# Editing a minibinder against L-2-amino-thiazoline-4-carboxylic acid hydrolase

The target is L-2-amino-thiazoline-4-carboxylic acid hydrolase from Desulfovibrionaceae.

Target sequence: MTLLERRQVEAGIFLAMYTTLLREMEPLKALDTVARAVAELAEQAGRDFAAQAPDGPNFAHFCSVFELWRGSGSLDIADLNVEGNRVSFSVTRCAYVEAYRHMDLPDELAVLLSCARDEPFAKGYSPNIVMERPETIAEGAPSCPFSFIWRP

Starting binder: SSSDEFFDAFFDQFERFVDIYREAYERDDEELREVQREVREEKLRKGEFSDDEKLRIMELKVEVLEKQGYISDPFYDVLELFFDFLRERRRR

Modelled complex:
């Protein structure tokens, strides 16, 4: 089972949770509840990935996650540049967002389940990592420009 | 009441998604297929499941998904918290 397929399973269940919460509470509170759960999941995934590092968490090992994220073509990555303690790249196509839209997820939920995971994941991996991503495909941009910096 | 609507809506969407997922990966997951078969056979004998039985069915299916690596351990924990939320809403 691919990471994309696993995310689709999780997305269907998050859709059910979100839809249920919307019937009981204000939309912003329902969305915030799901956002907190997604952030917790992503942060734990970061900690789990860090625990796999043979010599402990380090930037080279952290950067190996991008191959896992793009798996069997799930992300099209351009302009990948690794310079010491910094990596930058642009995501020009995101199969996660495409899959969520084909599942008819509300746009706000599709953004949470894809884009909102990235910064908590980095935080869970190490407090030394700072992420920047000024725009995303899910929000209508032509690409997702990423920058991660390892600050010792 | 509104908490009955919450539980039934969540259960229906959960079951629909598991069915779609099962169709996509049926050949690769004997354990999920066995749980689905047992649930179907029990429904035929009983007619309808109570809310507690529906919750247990969802928990069993989630345990299989986690065991087979289709969902992560932290996602399983989030689902358990949400199931507790559903239980508390039904007490109102």
């Amino acid at each position: 089972m691919t990471l994309l397929e696993r995310r689709q399973v999780e997305a269907g269940i998050f859709l059910a949770m979100y839809t249920t919460l919307l019937r009981e509470m204000e939309p912003l509170k329902a969305l915030d509840t799901v956002a907190r759960a997604v952030a917790e999941l992503a942060e734990q995934a970061g900690r789990d990935f860090a625990a796999q590092a043979p010599d402990g968490p380090n930037f080279a090992h952290f950067c190996s996650v991008f191959e896992l994220w793009r798996g069997s073509g799930s992300l099209d990555i351009a302009d990948l540049n690794v310079e010491g303690n910094r990596v930058s790249f642009s995501v020009t196509r995101c199969a996660y967002v495409e899959a969520y839209r084909h599942m008819d997820l509300p746009d706000e939920l599709a953004v949470l389940l894809s884009c909102a995971r990235d910064e908590p994941f980095a935080k869970g991996y190490s407090p030394n990592i700072v992420m920047e991503r000024p725009e995303t495909i899910a929000e209508g941009a032509p690409s997702c420009p990423f920058s991660f910096i390892w600050r010792p | 009441s509104s908490s009955d609507e919450f539980f039934d809506a969540f259960f229906d969407q959960f079951e629909r998604f598991v069915d779609i997922y099962r169709e996509a990966y049926e050949r690769d997951d004997e354990e999920l297929r066995e749980v689905q078969r047992e649930v179907r056979e029990e429904k035929l004998r009983k007619g309808e499941f109570s809310d507690d039985e529906k919750l247990r069915i969802m928990e069993l299916k989630v345990e299989v998904l986690e065991k087979q690596g289709y969902i992560s351990d932290p996602f399983y924990d989030v689902l358990e918290l949400f199931f507790d939320f559903l239980r508390e809403r039904r007490r109102r």

All the structures and changes in binding described here are computed predictions, not measurements.

## Trial 1: L81R

Evaluating L81R suggests better binding to the target. In binder helix 5, L81 has no consistent partner, whereas arginine forms a salt bridge with target E40. Elsewhere, binder F10 loses touch with target T20. A long, positive side chain probably suits this acidic neighborhood better than a hydrophobic one. L81R is carried into the parent sequence, the best design so far.

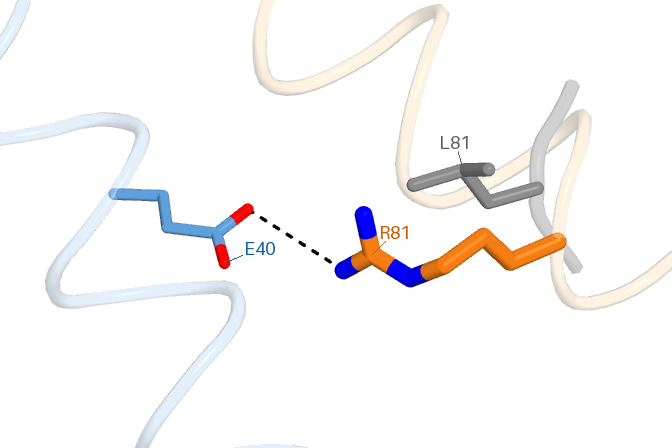
L81R beside target E40, with the old side chain in gray, the new one in orange and target residues in blue. Only one of the repeated predictions is pictured each time, with dashes for its possible hydrogen bonds; the text counts only contacts that most of the models share.

## Trial 2: F75K/F82Y

With the parent sequence as the baseline, F75K/F82Y sharply lowers predicted affinity. Both phenylalanines sit in binder helix 5, where F75 rests against target I13, F14 and L41, and F82 against target M17, T20 and L21. The variant cannot be placed reliably on the target. Adding a charge and a hydroxyl to this largely hydrophobic surface could be costly, but the two effects cannot be separated. Neither edit is kept.

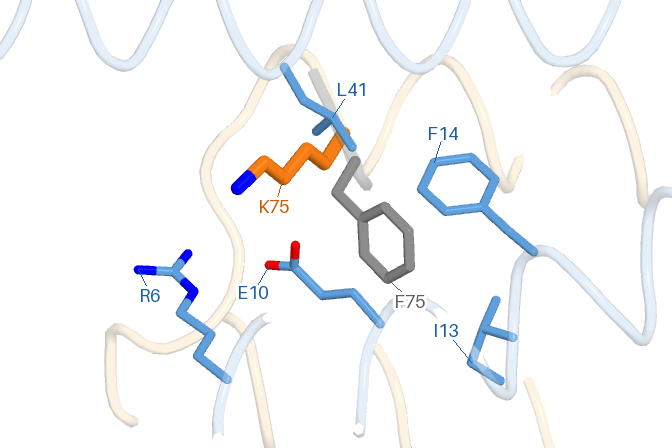
F75K laid onto the earlier design's pose, with target R6, E10, I13, F14 and L41.

## Trial 3: Y25L

The Y25L variant's modelled grip on the target is about the same as before. In binder helix 2, Y25 touches target M1, E5 and V9 and hydrogen-bonds to the backbone of that E5. Leucine keeps none of this, although binder F10 regains target T20. The tyrosine's contacts may simply be worth little. The parent sequence stays as it is.

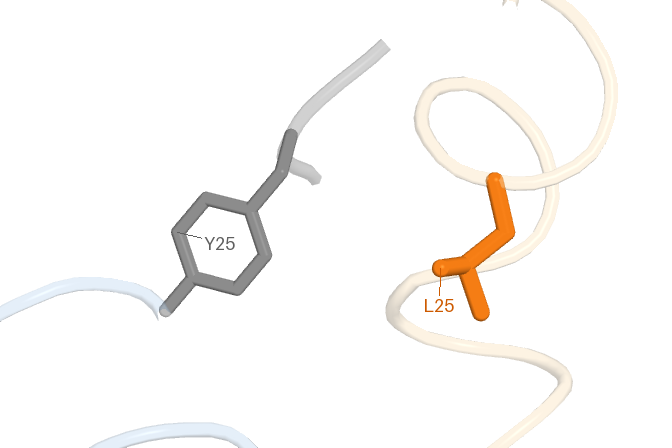
Y25L with the old binder laid onto the new pose and no target residue close enough to draw.

## Trial 4: Q13F

Q13F probably leaves the binder holding the target less tightly, according to the prediction. Q13, in binder helix 1, lies against target A16. With phenylalanine there, no trustworthy binding arrangement emerges. A rigid ring may be too bulky for a spot that accommodates flexible glutamine, but that is a guess. The binder keeps Q13.

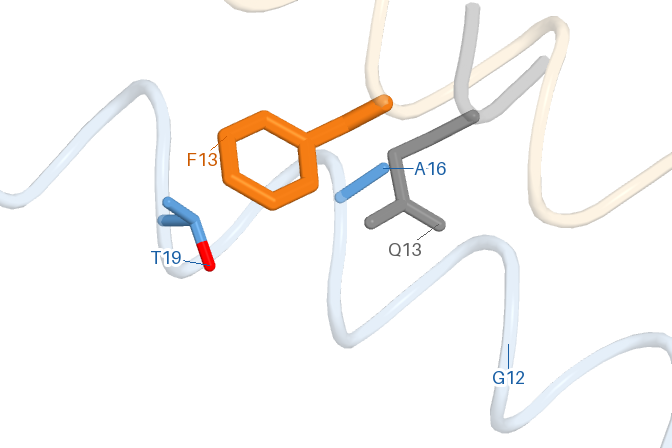
Q13F with target G12, A16 and T19.

## Trial 5: F17Q

Relative to the parent sequence, F17Q is predicted to make a tighter binder. F17, in binder helix 1, contacts target V9 and I13, while glutamine settles against target G12. Binder A9 also picks up target R23, and binder F10 recovers target T20. Glycine leaves the target's backbone exposed, and a slimmer side chain may fit over it in a way that lets the rest of helix 1 seat better. F17Q joins the parent sequence.

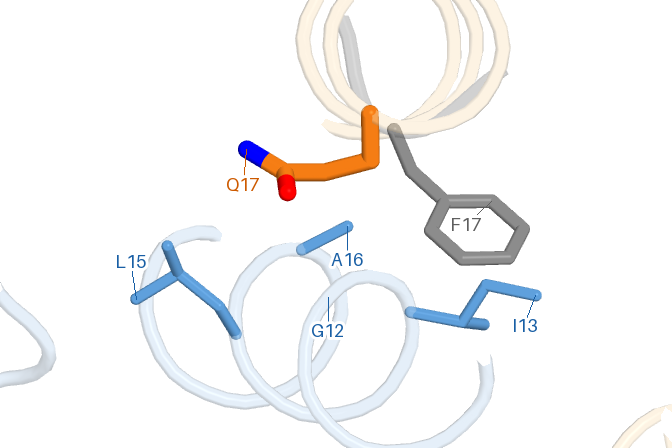
F17Q with the old binder laid onto the new pose, showing target G12, I13, L15 and A16.

## Trial 6: R81P

Assessing R81P points to poorer predicted binding. The salt bridge from binder R81 to target E40 disappears, and proline finds no lasting contact. New contacts from binder I71 to target V9 and binder V78 to target E40 do not compensate. Proline removes the positive charge and also lacks the backbone NH that a helix needs, so it may disturb helix 5. The edit is dropped.

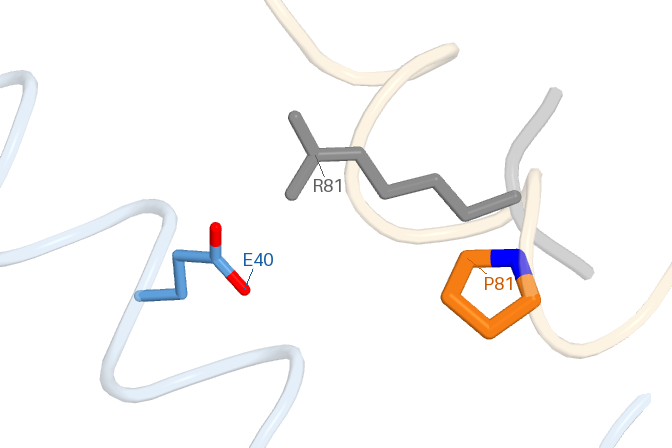
R81P with target E40.

## Trial 7: I71K

Measured against the parent sequence in the prediction, I71K greatly lowers affinity. I71 lies in the binder loop ahead of helix 5 and leans on target E10. Lysine might look like a natural partner for that glutamate, yet the variant has no dependable placement on the target. Target V9, I13 and the positive R6 are also nearby, so a branched hydrophobic side chain plausibly fits better than a charged one. I71 stays.

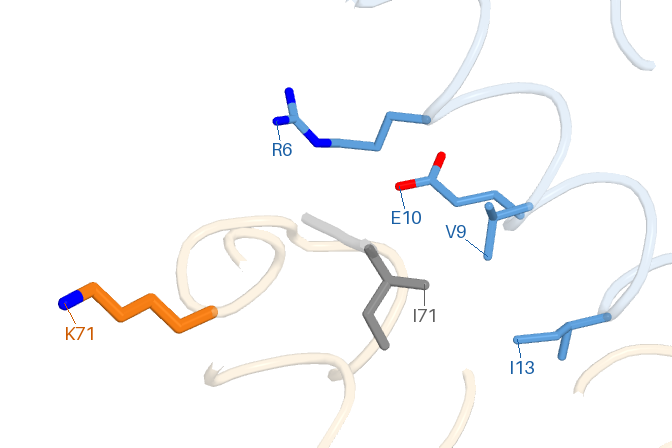
I71K laid onto the earlier design's pose, with target R6, V9, E10 and I13.

## Trial 8: V78L

The V78L variant's computed grip is tighter than before. In binder helix 5, valine reaches target A37 and L41, and leucine keeps both while adding target F14. Binder Y21 gains contact with target Q8, including a hydrogen bond to its backbone, while binder F82 loses target L21 and binder R89 loses a contact with target E24. Leucine's extra reach likely fills the hydrophobic patch more fully, and it also favors helices more than valine does. V78L is carried forward.

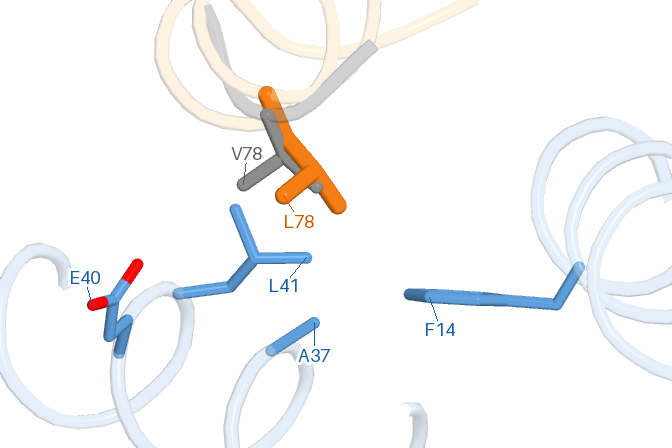
V78L with target F14, A37, E40 and L41.

## Trial 9: S2R

S2R probably leaves predicted binding about as tight as it was. At the start of binder helix 1, neither serine nor arginine engages the target consistently, so the added charge has no evident partner. Elsewhere, binder F75 gains target M17, binder R89 regains target E24, and binder F6 loses target L21, with no clear net effect. The edit is not adopted.

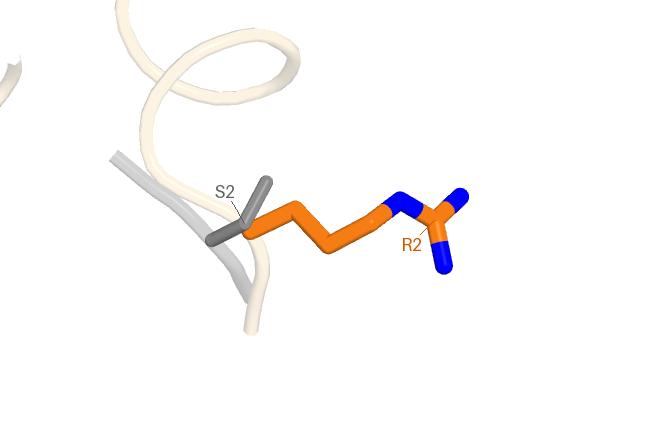
S2R, with no target residue close enough to draw.

## Trial 10: R81K

R81K is expected to make the binder neither tighter nor looser than the parent sequence. Arginine forms the salt bridge to target E40, while lysine makes no persistent contact. That particular bridge therefore seems dispensable. Since both residues do better than leucine, what counts may be a helix-compatible positive side chain in the vicinity. R81 remains.

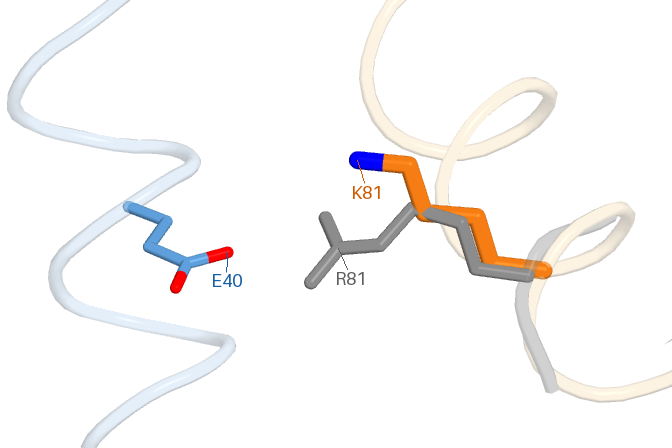
R81K with target E40.

## Trial 11: Y70E/F75I

Modelling Y70E/F75I suggests much poorer binding. At binder loop position 70, glutamate touches target M1 just as tyrosine does. At binder position 75, isoleucine keeps target E10 and F14 but trades target I13 for L41. Among other shifts, binder Y21 loses its hydrogen bond and contact with target Q8, and binder L78 gains target M17. These changes do not readily explain so large a drop, which could come from the new charge, the lost rings or both. Both edits are discarded.

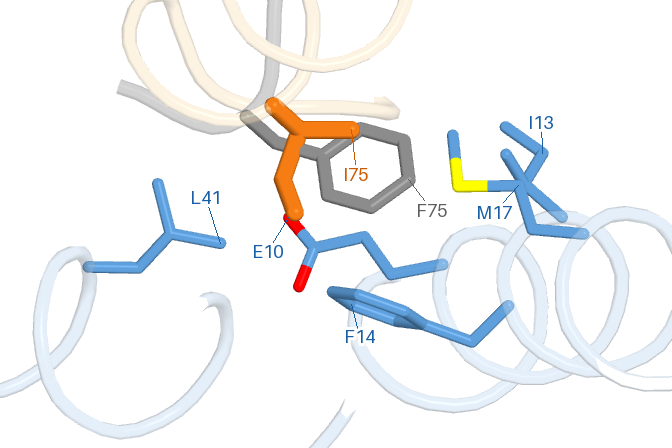
F75I with target E10, I13, F14, M17 and L41.

## Trial 12: F75V

Starting from the parent sequence, F75V lowers computed affinity. Binder F75 spans target E10, I13 and F14, whereas valine touches target E10 and L41. Binder F14 also loses target I13, though binder L78 gains target M17. With position 75 now changed alone, the likely reading is that a small hydrophobic residue cannot cover what the ring covers. F75 is retained.

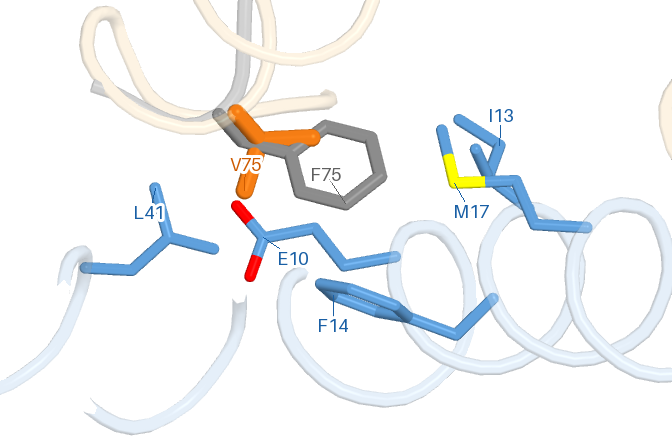
F75V with target E10, I13, F14, M17 and L41.

## Trial 13: F10L

The F10L variant's predicted hold on the target is looser than before. In binder helix 1, F10 lies across target A16, M17 and T20, and leucine keeps only the threonine. Gains elsewhere, including a hydrogen bond from binder Y25 to target Q8, do not make up the difference. Leucine seems to be the wrong shape to cover this stretch of target helix. The edit is set aside.

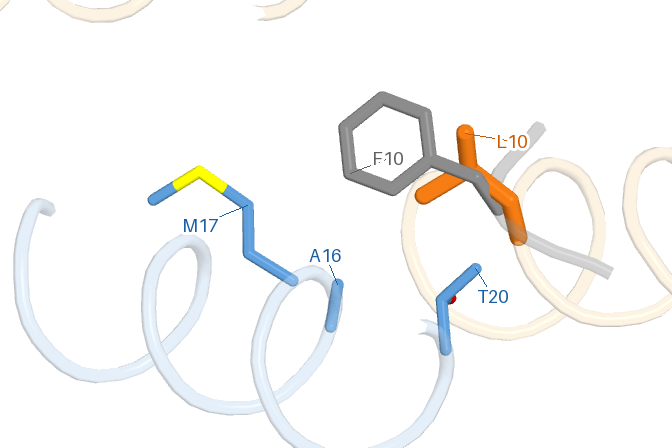
F10L with target A16, M17 and T20.

## Trial 14: F10W

F10W probably leaves the modelled binder attached less tightly. Tryptophan touches the same target residues as phenylalanine, A16, M17 and T20, but binder L79 loses target M17. The contacts offer only a partial explanation, though the larger ring may crowd its neighbors. With leucine also falling short, this site appears to select for phenylalanine's size and shape. F10 stays.

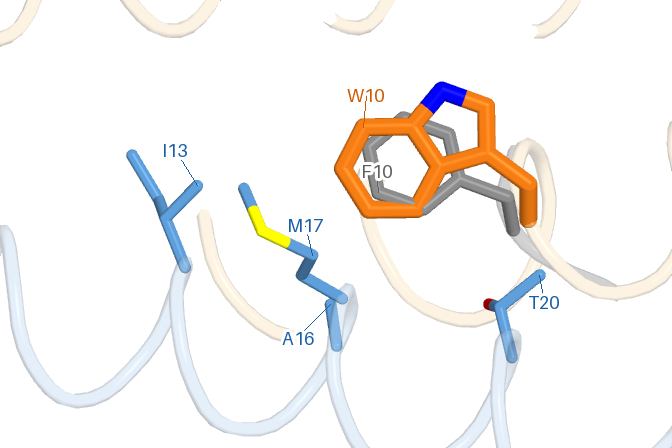
F10W with target I13, A16, M17 and T20.

## Trial 15: A9T/Y25F

A9T/Y25F likely makes a tighter binder than the parent sequence, as computed. In binder helix 1, A9 touches only target R23. Threonine hydrogen-bonds to that arginine and also contacts target T20. Binder Y25 by now only grazes target M1 and V9, and phenylalanine has no regular partner.

The binder's F10 backbone gains a hydrogen bond to target T20, binder V18 meets target I13 and binder I71 meets target V9, while binder Y21 lets go of target Q8. Threonine's hydroxyl offers a plausible explanation for the gain, but neither edit is tested alone. Both are kept.

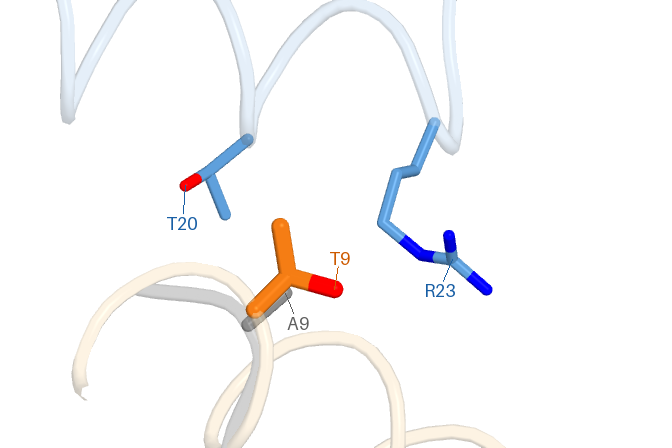
A9T with target T20 and R23.

## The best design and what the target wants

The best design overall carries A9T/F17Q/Y25F/V78L/L81R. It has a confidently modelled interface and is predicted to bind far better than the starting binder.

Final binder: SSSDEFFDTFFDQFERQVDIYREAFERDDEELREVQREVREEKLRKGEFSDDEKLRIMELKVEVLEKQGYISDPFYDLLERFFDFLRERRRR

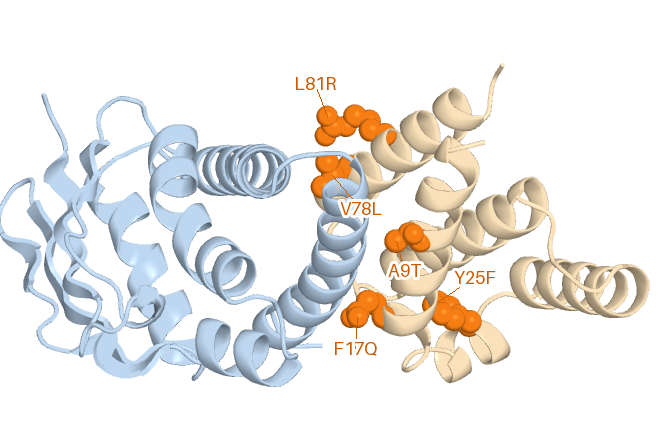
The whole final complex, with the target in pale blue, the binder in pale orange and side chains that differ from the start as orange spheres.

The predictions favor a well-fitted hydrophobic core built from binder helices 1 and 5. They prefer phenylalanine at binder position 10, over target A16, M17 and T20, and at binder position 75, over target E10, I13 and F14. Leucine suits binder position 78, against target F14, A37 and L41, and isoleucine suits binder position 71, beside target V9 and E10. Binder F6, L79 and F82 extend this core, although none is edited on its own.

Around the core, the predictions favor polar side chains. Glutamine does better than phenylalanine at binder positions 13 and 17, over the small target residues A16 and G12. Arginine or lysine suits binder position 81 near target E40, and threonine at binder position 9 is a plausible partner for target R23. The final model also has salt bridges from binder E5 to target R23 and binder R89 to target E24. Binder positions 2 and 25 appear tolerant.

On the predicted evidence, avoid leucine or tryptophan at binder position 10, phenylalanine at 13 or 17, lysine at 71, a small side chain at 75 and proline at 81.